# Shaping a nanobody against the NrdR ATP-cone domain

Our target is the ATP-cone domain of the transcriptional repressor NrdR from Dechloromonas aromatica.

Target sequence: PQVVKKNGLRTEFSRAKLRASLELALRKRPVSIESVDAAVADIEERLLSAGEREVTTQQLGELVMRELKKLDKVAYIRFASVYRNFEDVDA

Starting nanobody, numbered sequentially rather than by an antibody scheme: QLQLVESGGGLVQAGGSMRLSCAASGFTDIDAMGWHRQAPGKQRELVAKIFAEFINYDDSVKGRFTISRDNTKNTVYLQMNSLKVEDTAVYYCAASRFSGGRLYHYWGQGTQVTVSS

The two are predicted to dock like this:
Amino acid sequence: PQVVKKNGLRTEFSRAKLRASLELALRKRPVSIESVDAAVADIEERLLSAGEREVTTQQLGELVMRELKKLDKVAYIRFASVYRNFEDVDA
Amino acid sequence: QLQLVESGGGLVQAGGSMRLSCAASGFTDIDAMGWHRQAPGKQRELVAKIFAEFINYDDSVKGRFTISRDNTKNTVYLQMNSLKVEDTAVYYCAASRFSGGRLYHYWGQGTQVTVSS
Repeated sequence: PQVVKKNGLRTEFSRAKLRASLELALRKRPVSIESVDAAVADIEERLLSAGEREVTTQQLGELVMRELKKLDKVAYIRFASVYRNFEDVDA
Repeated sequence: QLQLVESGGGLVQAGGSMRLSCAASGFTDIDAMGWHRQAPGKQRELVAKIFAEFINYDDSVKGRFTISRDNTKNTVYLQMNSLKVEDTAVYYCAASRFSGGRLYHYWGQGTQVTVSS
């Protein structure tokens, strides 16, 4: 699927970039590689089963936060805090 | 001492290319990084920012500028192609870091980019 940014720019969904994002958020956390792999697979499945050709970066960010919350609350809080500021340039 | 140091600016002809780099020193964990610019008489504006897999560009630079990041070096890059006179500005590196329940913001000193016609 295509990832559609707020400003209309489209990029190809990248499993490798998604995995890297989860790995970065979970740095120093006690979460196995297998759990990260499963989270990536779950996000991919949700995107495919929704049947949408396009997904917004906001939707993708929400999916990442959902998986992080299941994996590690500390990583979730860090990601959520940074991501909300990232989407709000004035904050 | 935490520092962001920009490099790569200078003079370039319209239509040309230039690559900016920004290295973070003294930081052990940086969450988001990006580039802003300020043209004479204008407010500082976002150019591009990157956090994990998420990348945002200002509309005026889409398709011409590419942001990338080397997390192993805490370094962010801005590849600027098809440069226009209106891209002339001081370009500032920015970073944010979540620590101790707070989000901290850091700015570099800036590097001048001048695009001549």

Nothing here has been made or measured; the structures and binding effects are all predictions.

## Arg51 and Pro57

We begin in the nanobody's CDR2, with arginine in place of Phe51 and proline in place of Tyr57. The predicted loss is large. Phe51 normally rests against the target's Phe79, Val82, Tyr83 and Phe86, while Tyr57's backbone hydrogen-bonds to target Asn7. The variant has no reliable placement, so we can only suspect a buried charge or a distorted backbone.

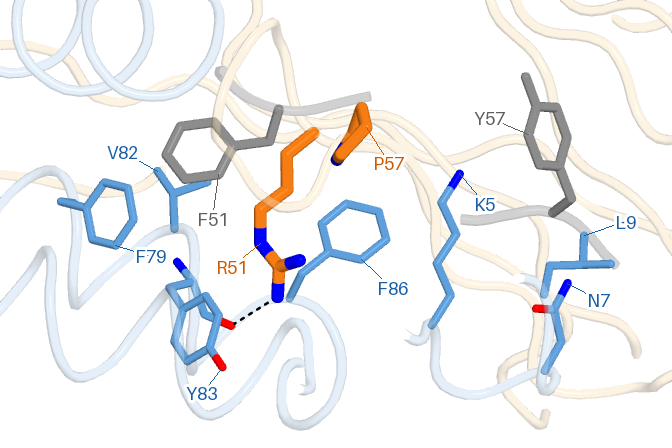
Arg51 and Pro57 near target Phe79, Tyr83 and Asn7, with old side chains gray, new ones orange and target residues blue. Each close-up shows one of several predicted models, with close polar atoms joined by dashes; only those that persist from model to model count as bonds in the text.

## Phe31 and Asn52

Phenylalanine in place of Asp31, with asparagine in place of Ala52, is predicted to destabilize the complex severely. Asp31, in CDR1, forms a salt bridge with target Arg78, and Ala52 touches target Ser21. Phenylalanine cannot keep that bridge, but without a dependable structure, either mutation could be responsible.

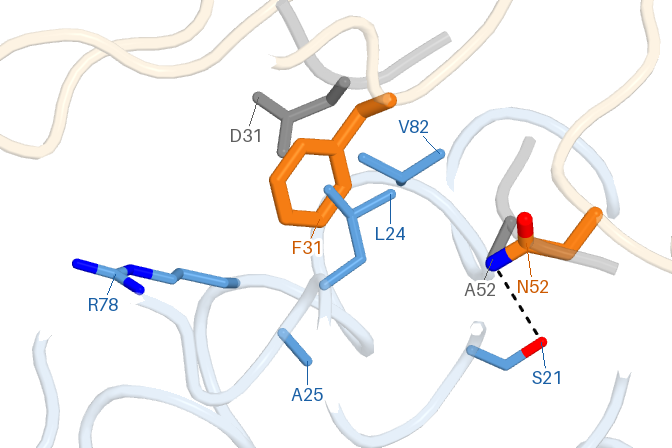
Phe31 and Asn52 near target Ser21, Arg78 and Val82.

## Gly29 and Thr103

Glycine in place of Asp29 and threonine in place of Leu103 give a large predicted loss. Asp29 only grazes target Arg78, while Leu103, in CDR3, leans on target Asn85. No clear binding mode emerges, leaving the cause open.

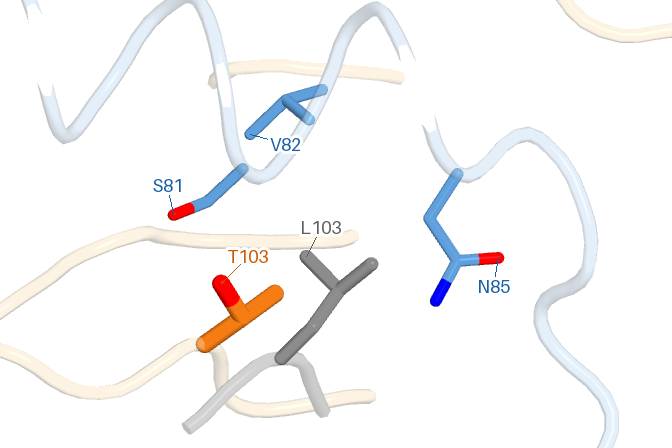
Thr103 near target Ser81, Val82 and Asn85.

## Tyr31 and Tyr55

Next, tyrosine in place of both Asp31 and Ile55 brings a steep predicted loss. Ile55's backbone hydrogen-bonds to target Lys5 beforehand, but the new contacts are uncertain. Removing the charge opposite target Arg78 plausibly contributes.

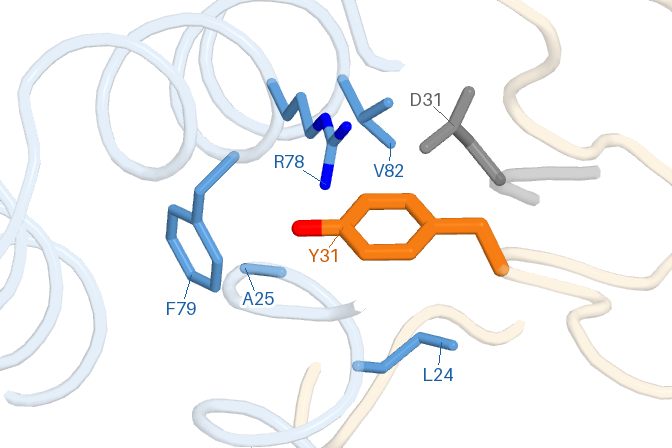
Tyr31 near target Leu24, Arg78 and Val82.

## Val52 and Lys53

Valine in place of Ala52, with lysine in place of Glu53, is predicted to destabilize the complex. Valine reaches beyond target Ser21 to Leu24. Lysine, however, merely brushes Ser21, giving up glutamate's contacts with target Lys17, Leu18 and Leu60, which probably outweighs anything valine adds.

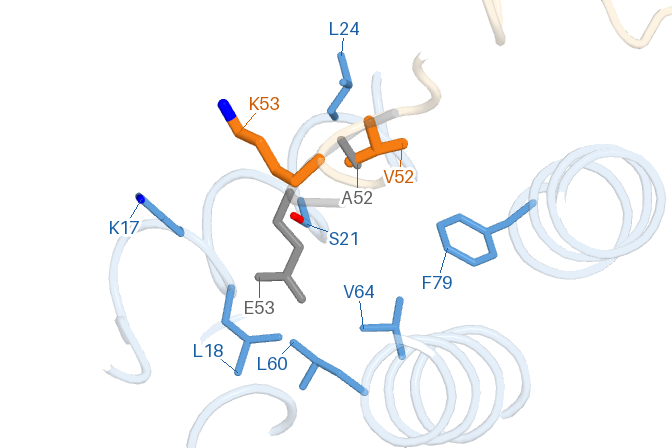
Val52 and Lys53 near target Leu18, Ser21 and Leu24.

## Asp98 and Val103

In CDR3, aspartate in place of Phe98 and valine in place of Leu103 produce a large predicted loss. The original residues cover target Arg78, Ser81 and Asn85. Smaller side chains may cover that helical surface poorly, though there is no trustworthy model to check.

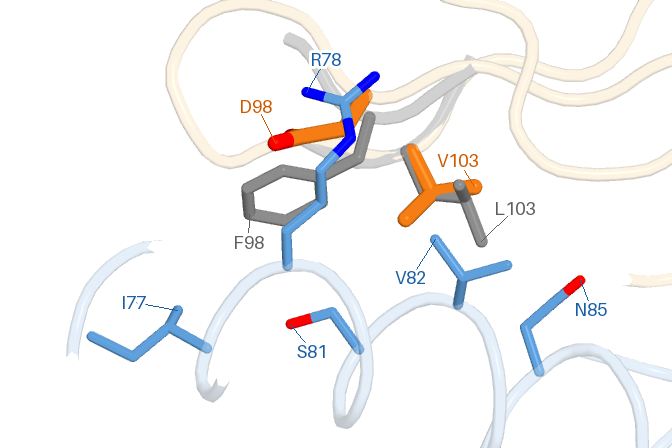
Asp98 and Val103, overlaid on the earlier design's pose, near target Arg78, Ser81 and Asn85.

## Leu52

Still working from the starting design, we put leucine in place of Ala52, for a predicted gain. Alanine touches only target Ser21; leucine also reaches Leu24 and Phe79. It seems to fill a hydrophobic gap, compensating for contacts lost with target Lys17 and Leu9. This variant becomes the current lead.

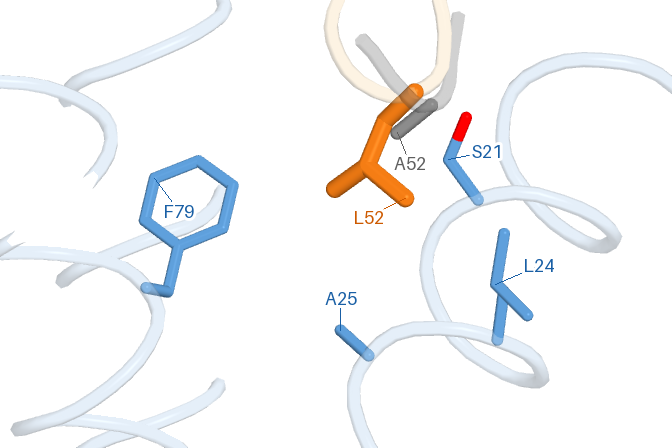
Leu52 near target Ser21, Leu24 and Phe79.

## Asn100

Asparagine in place of Gly100 leaves predicted stability essentially unchanged. Neither residue at this CDR3 position engages the target consistently, so we keep glycine.

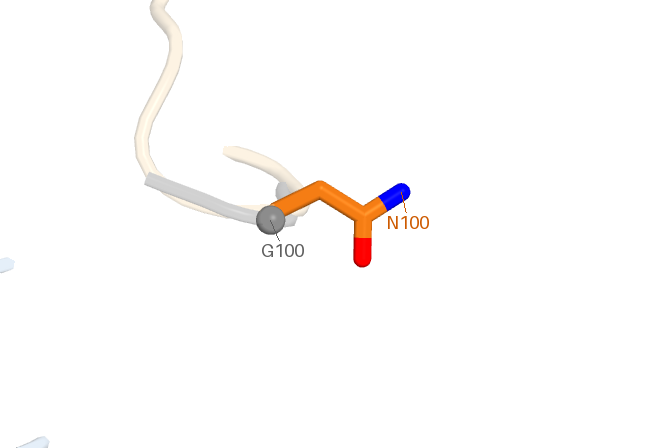
Asn100, with no target residue close enough to draw.

## Met53 and Leu96

Methionine in place of Glu53, with leucine in place of Ser96, is predicted to stabilize the complex. Methionine gives up a hydrogen bond to target Leu18's backbone, but stays against Leu18 and Ser21 and reaches Leu60. In CDR3, serine's faint contact with target Val82 gives way to leucine lying against Asn85. Either added nonpolar surface could explain the gain, and both mutations enter the current lead.

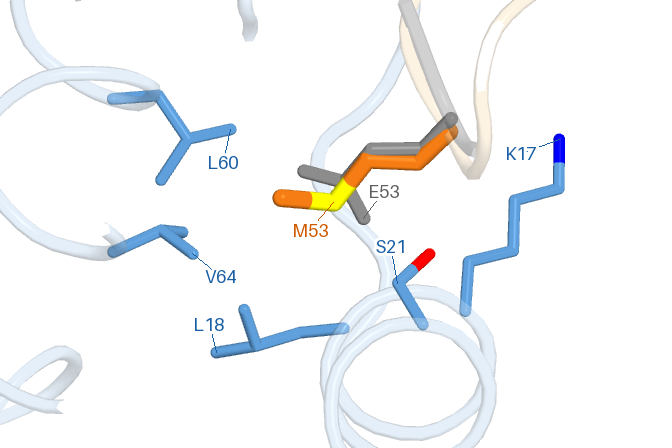
Met53 near target Leu18, Ser21 and Leu60.

## Met51 and Tyr105

Methionine in place of Phe51 and tyrosine in place of His105 yield a predicted loss. Tyrosine hydrogen-bonds to target Asn85, which histidine only skims, and methionine keeps phenylalanine's neighbors. Perhaps a flexible chain fits that aromatic patch less well, but this variant cannot separate the mutations.

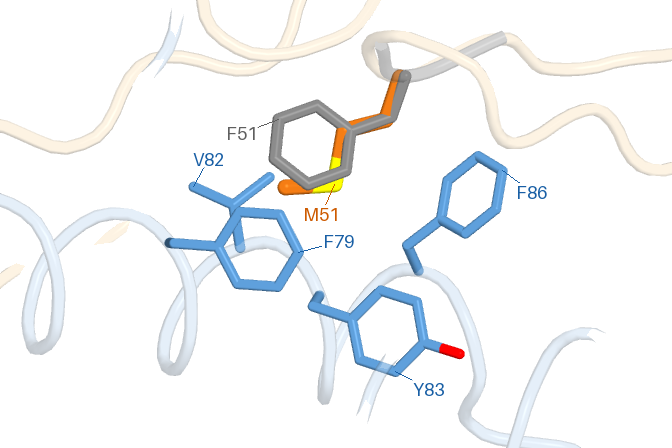
Met51 near target Phe79, Val82, Tyr83 and Phe86.

## Ala52 and Ala99

Alanine in place of both Leu52 and Ser99 is predicted to destabilize the complex. Position 99 has no lasting target contact either way, while position 52 loses target Leu24 and Phe79. That fits what we see when leucine is introduced alone.

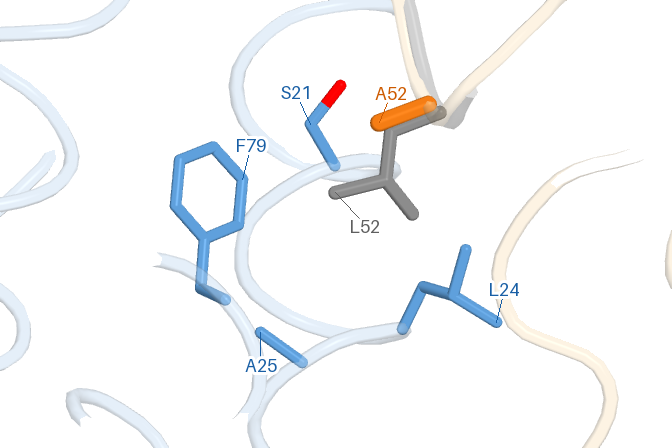
Ala52 near target Ser21, Leu24 and Phe79.

## Ile51

Now take isoleucine in place of Phe51, alone. The predicted loss is large, although isoleucine touches the same target residues. Elsewhere, binder Lys49 loses a hydrogen bond to target Val89, and binder Leu96 leaves target Asn85. A branched side chain apparently cannot reproduce the fit of a flat ring among aromatic neighbors.

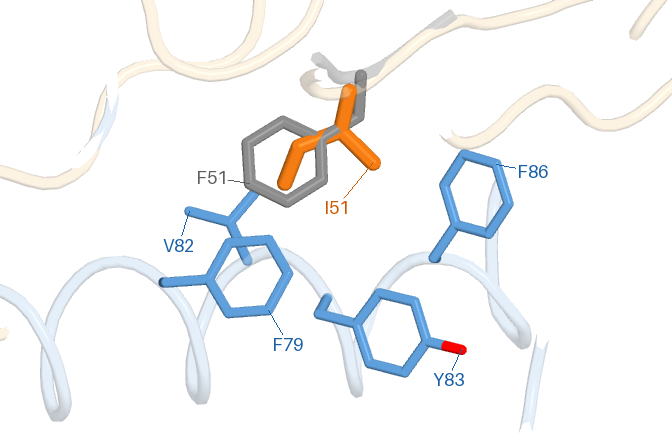
Ile51 near target Phe79, Val82, Tyr83 and Phe86.

## Ala52 and Ile53

Alanine in place of Leu52, with isoleucine in place of Met53, is predicted to destabilize the complex sharply. Alanine again surrenders target Leu24 and Phe79. Isoleucine keeps the backbone hydrogen bond to target Ser21, but its packing shifts from Ser21 to Lys17. Its branched shape may add to the cost of losing leucine.

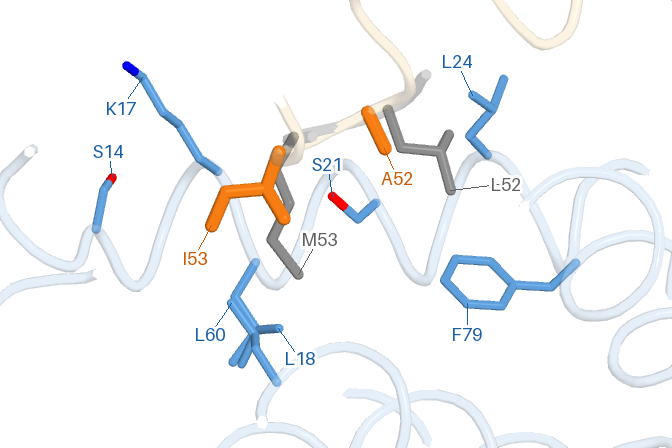
Ala52 and Ile53 near target Lys17, Leu18, Ser21 and Leu24.

## Tyr31

Tyrosine in place of Asp31, this time alone, gives a predicted loss. The salt bridge to target Arg78 and the contact with Val82 disappear, and tyrosine finds no stable partner. Binder Asp29 also loses its bridge to target Arg27. Charge seems more useful here than bulk.

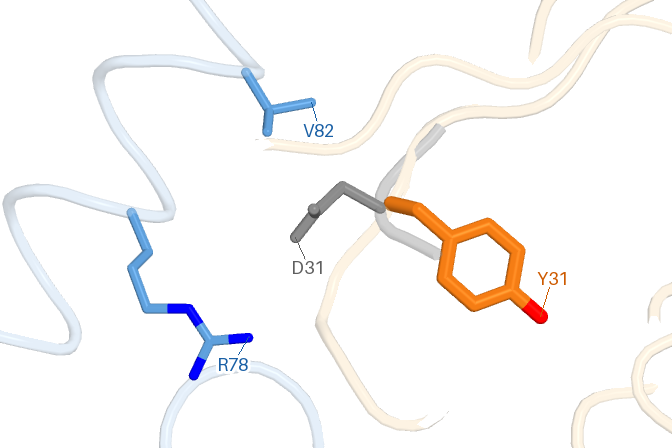
Tyr31 near target Arg78 and Val82.

## Tyr51 and Ala52

With tyrosine in place of Phe51 and alanine in place of Leu52, we get a predicted loss. Tyrosine keeps the aromatic patch and adds target Leu24, but alanine retains only Ser21, and binder Asp29 loses its bridges to target Arg27 and Arg78. Removing leucine could suffice to explain this, so tyrosine's own effect is unclear.

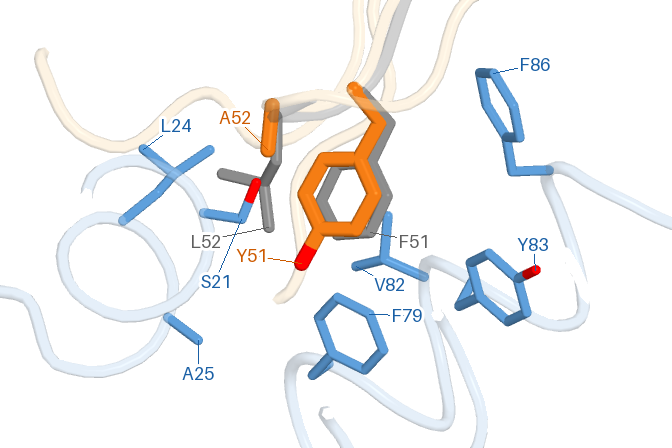
Tyr51 and Ala52 near target Leu24, Phe79 and Tyr83.

## Lys56 and Tyr98

Lysine in place of Asn56 and tyrosine in place of Phe98 deliver a predicted gain. Asparagine, in CDR2, simply touches target Phe86. The longer, positive lysine adds hydrogen bonds to the backbones of target Phe86 and Glu87, plus a salt bridge to Glu87. Tyrosine keeps phenylalanine's contacts with target Arg78 and Ser81. The new bonds offer a plausible explanation, but neither mutation is tried alone. Both join the current lead.

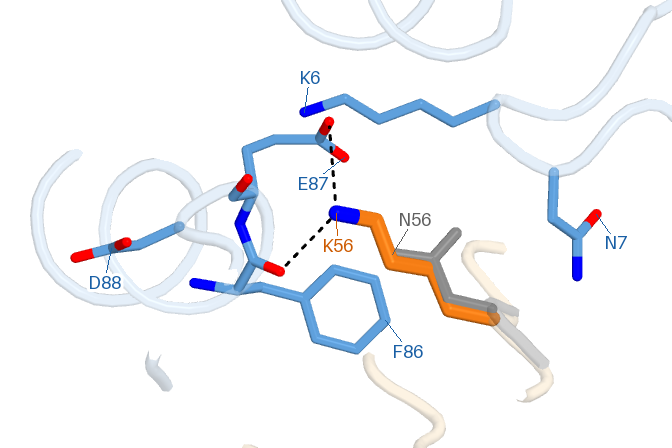
Lys56 near target Phe86, Glu87 and Asp88.

## Ser31 and Tyr54

Serine in place of Asp31, with tyrosine in place of Phe54, causes a heavy predicted loss. Serine forfeits the bridge to target Arg78. Tyrosine hydrogen-bonds to target Gly61's backbone but loses Leu60 and Phe79, suggesting that its hydroxyl displaces the ring from a hydrophobic seat. Binder Lys56 loses its salt bridge too.

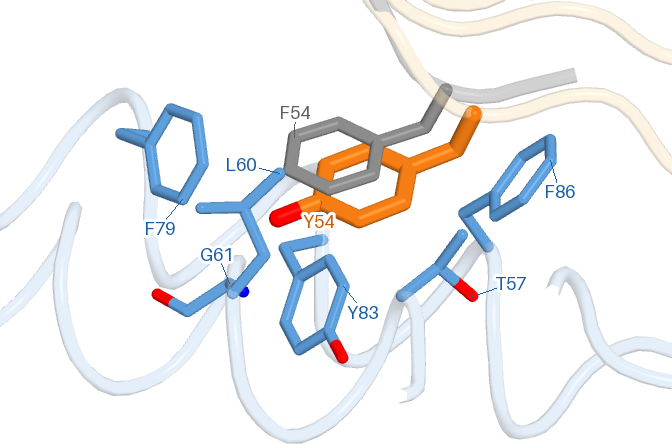
Tyr54 near target Leu60, Gly61, Phe79 and Tyr83.

## Tyr53 and Gln98

Tyrosine in place of Met53, with glutamine in place of Tyr98, is predicted to destabilize the complex greatly. Tyr53 reaches target Ser14 and Lys17 but no longer nestles against Ser21. Gln98 stays with target Arg78, adding a backbone hydrogen bond, and trades Ser81 for Val82. These contacts alone do not explain so large a loss.

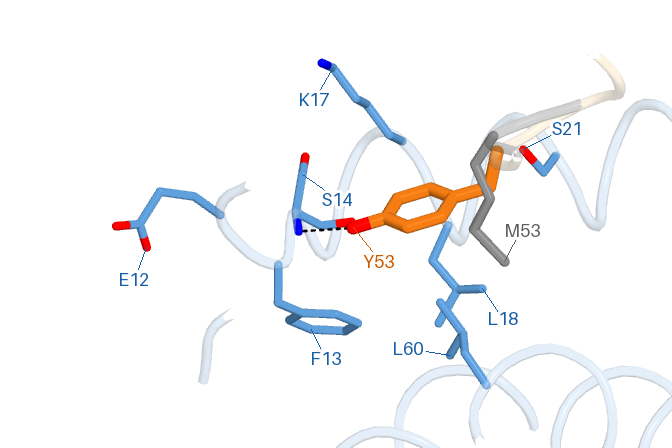
Tyr53 near target Ser14, Lys17, Leu18 and Leu60.

## Leu52, Met53, Lys56, Leu96 and Tyr98 together

The best design overall carries these five mutations, for a large predicted gain over the start.

Final sequence: QLQLVESGGGLVQAGGSMRLSCAASGFTDIDAMGWHRQAPGKQRELVAKIFLMFIKYDDSVKGRFTISRDNTKNTVYLQMNSLKVEDTAVYYCAALRYSGGRLYHYWGQGTQVTVSS

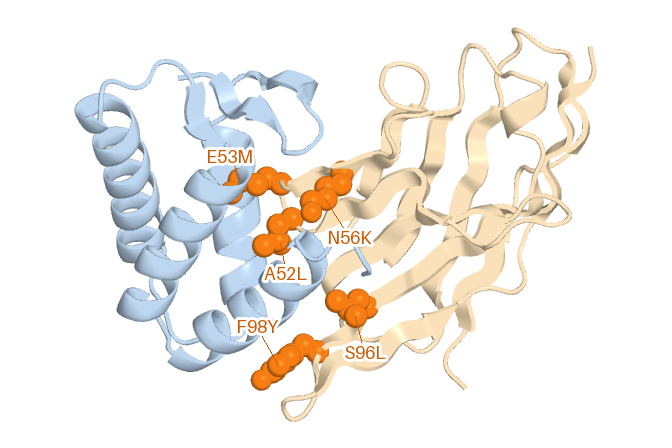
The whole final complex, with the target pale blue, the binder pale orange and the mutated side chains as orange spheres.

So what does this target want? The predictions favor a hydrophobic CDR2: phenylalanines at binder positions 51 and 54 against target Phe79, Tyr83 and Phe86, leucine at 52 reaching target Leu24, and a flexible methionine at 53 beside target Leu18 and Leu60.

Around that core, they favor complementary charges, with binder Asp29 and Asp31 facing the target's arginines and binder Lys56 facing target Glu87. In CDR3, they favor leucines at 96 and 103 and an aromatic ring at 98, along the target's surface from Arg78 to Asn85. Support is most direct for positions 31, 51 and 52, each mutated alone.

The predictions argue against isoleucine at 51, shrinking 52 and removing the charge at 31. More tentatively, from paired mutations, they disfavor charged, branched or aromatic residues at 53, a hydroxyl on the ring at 54, and losing the ring at 98.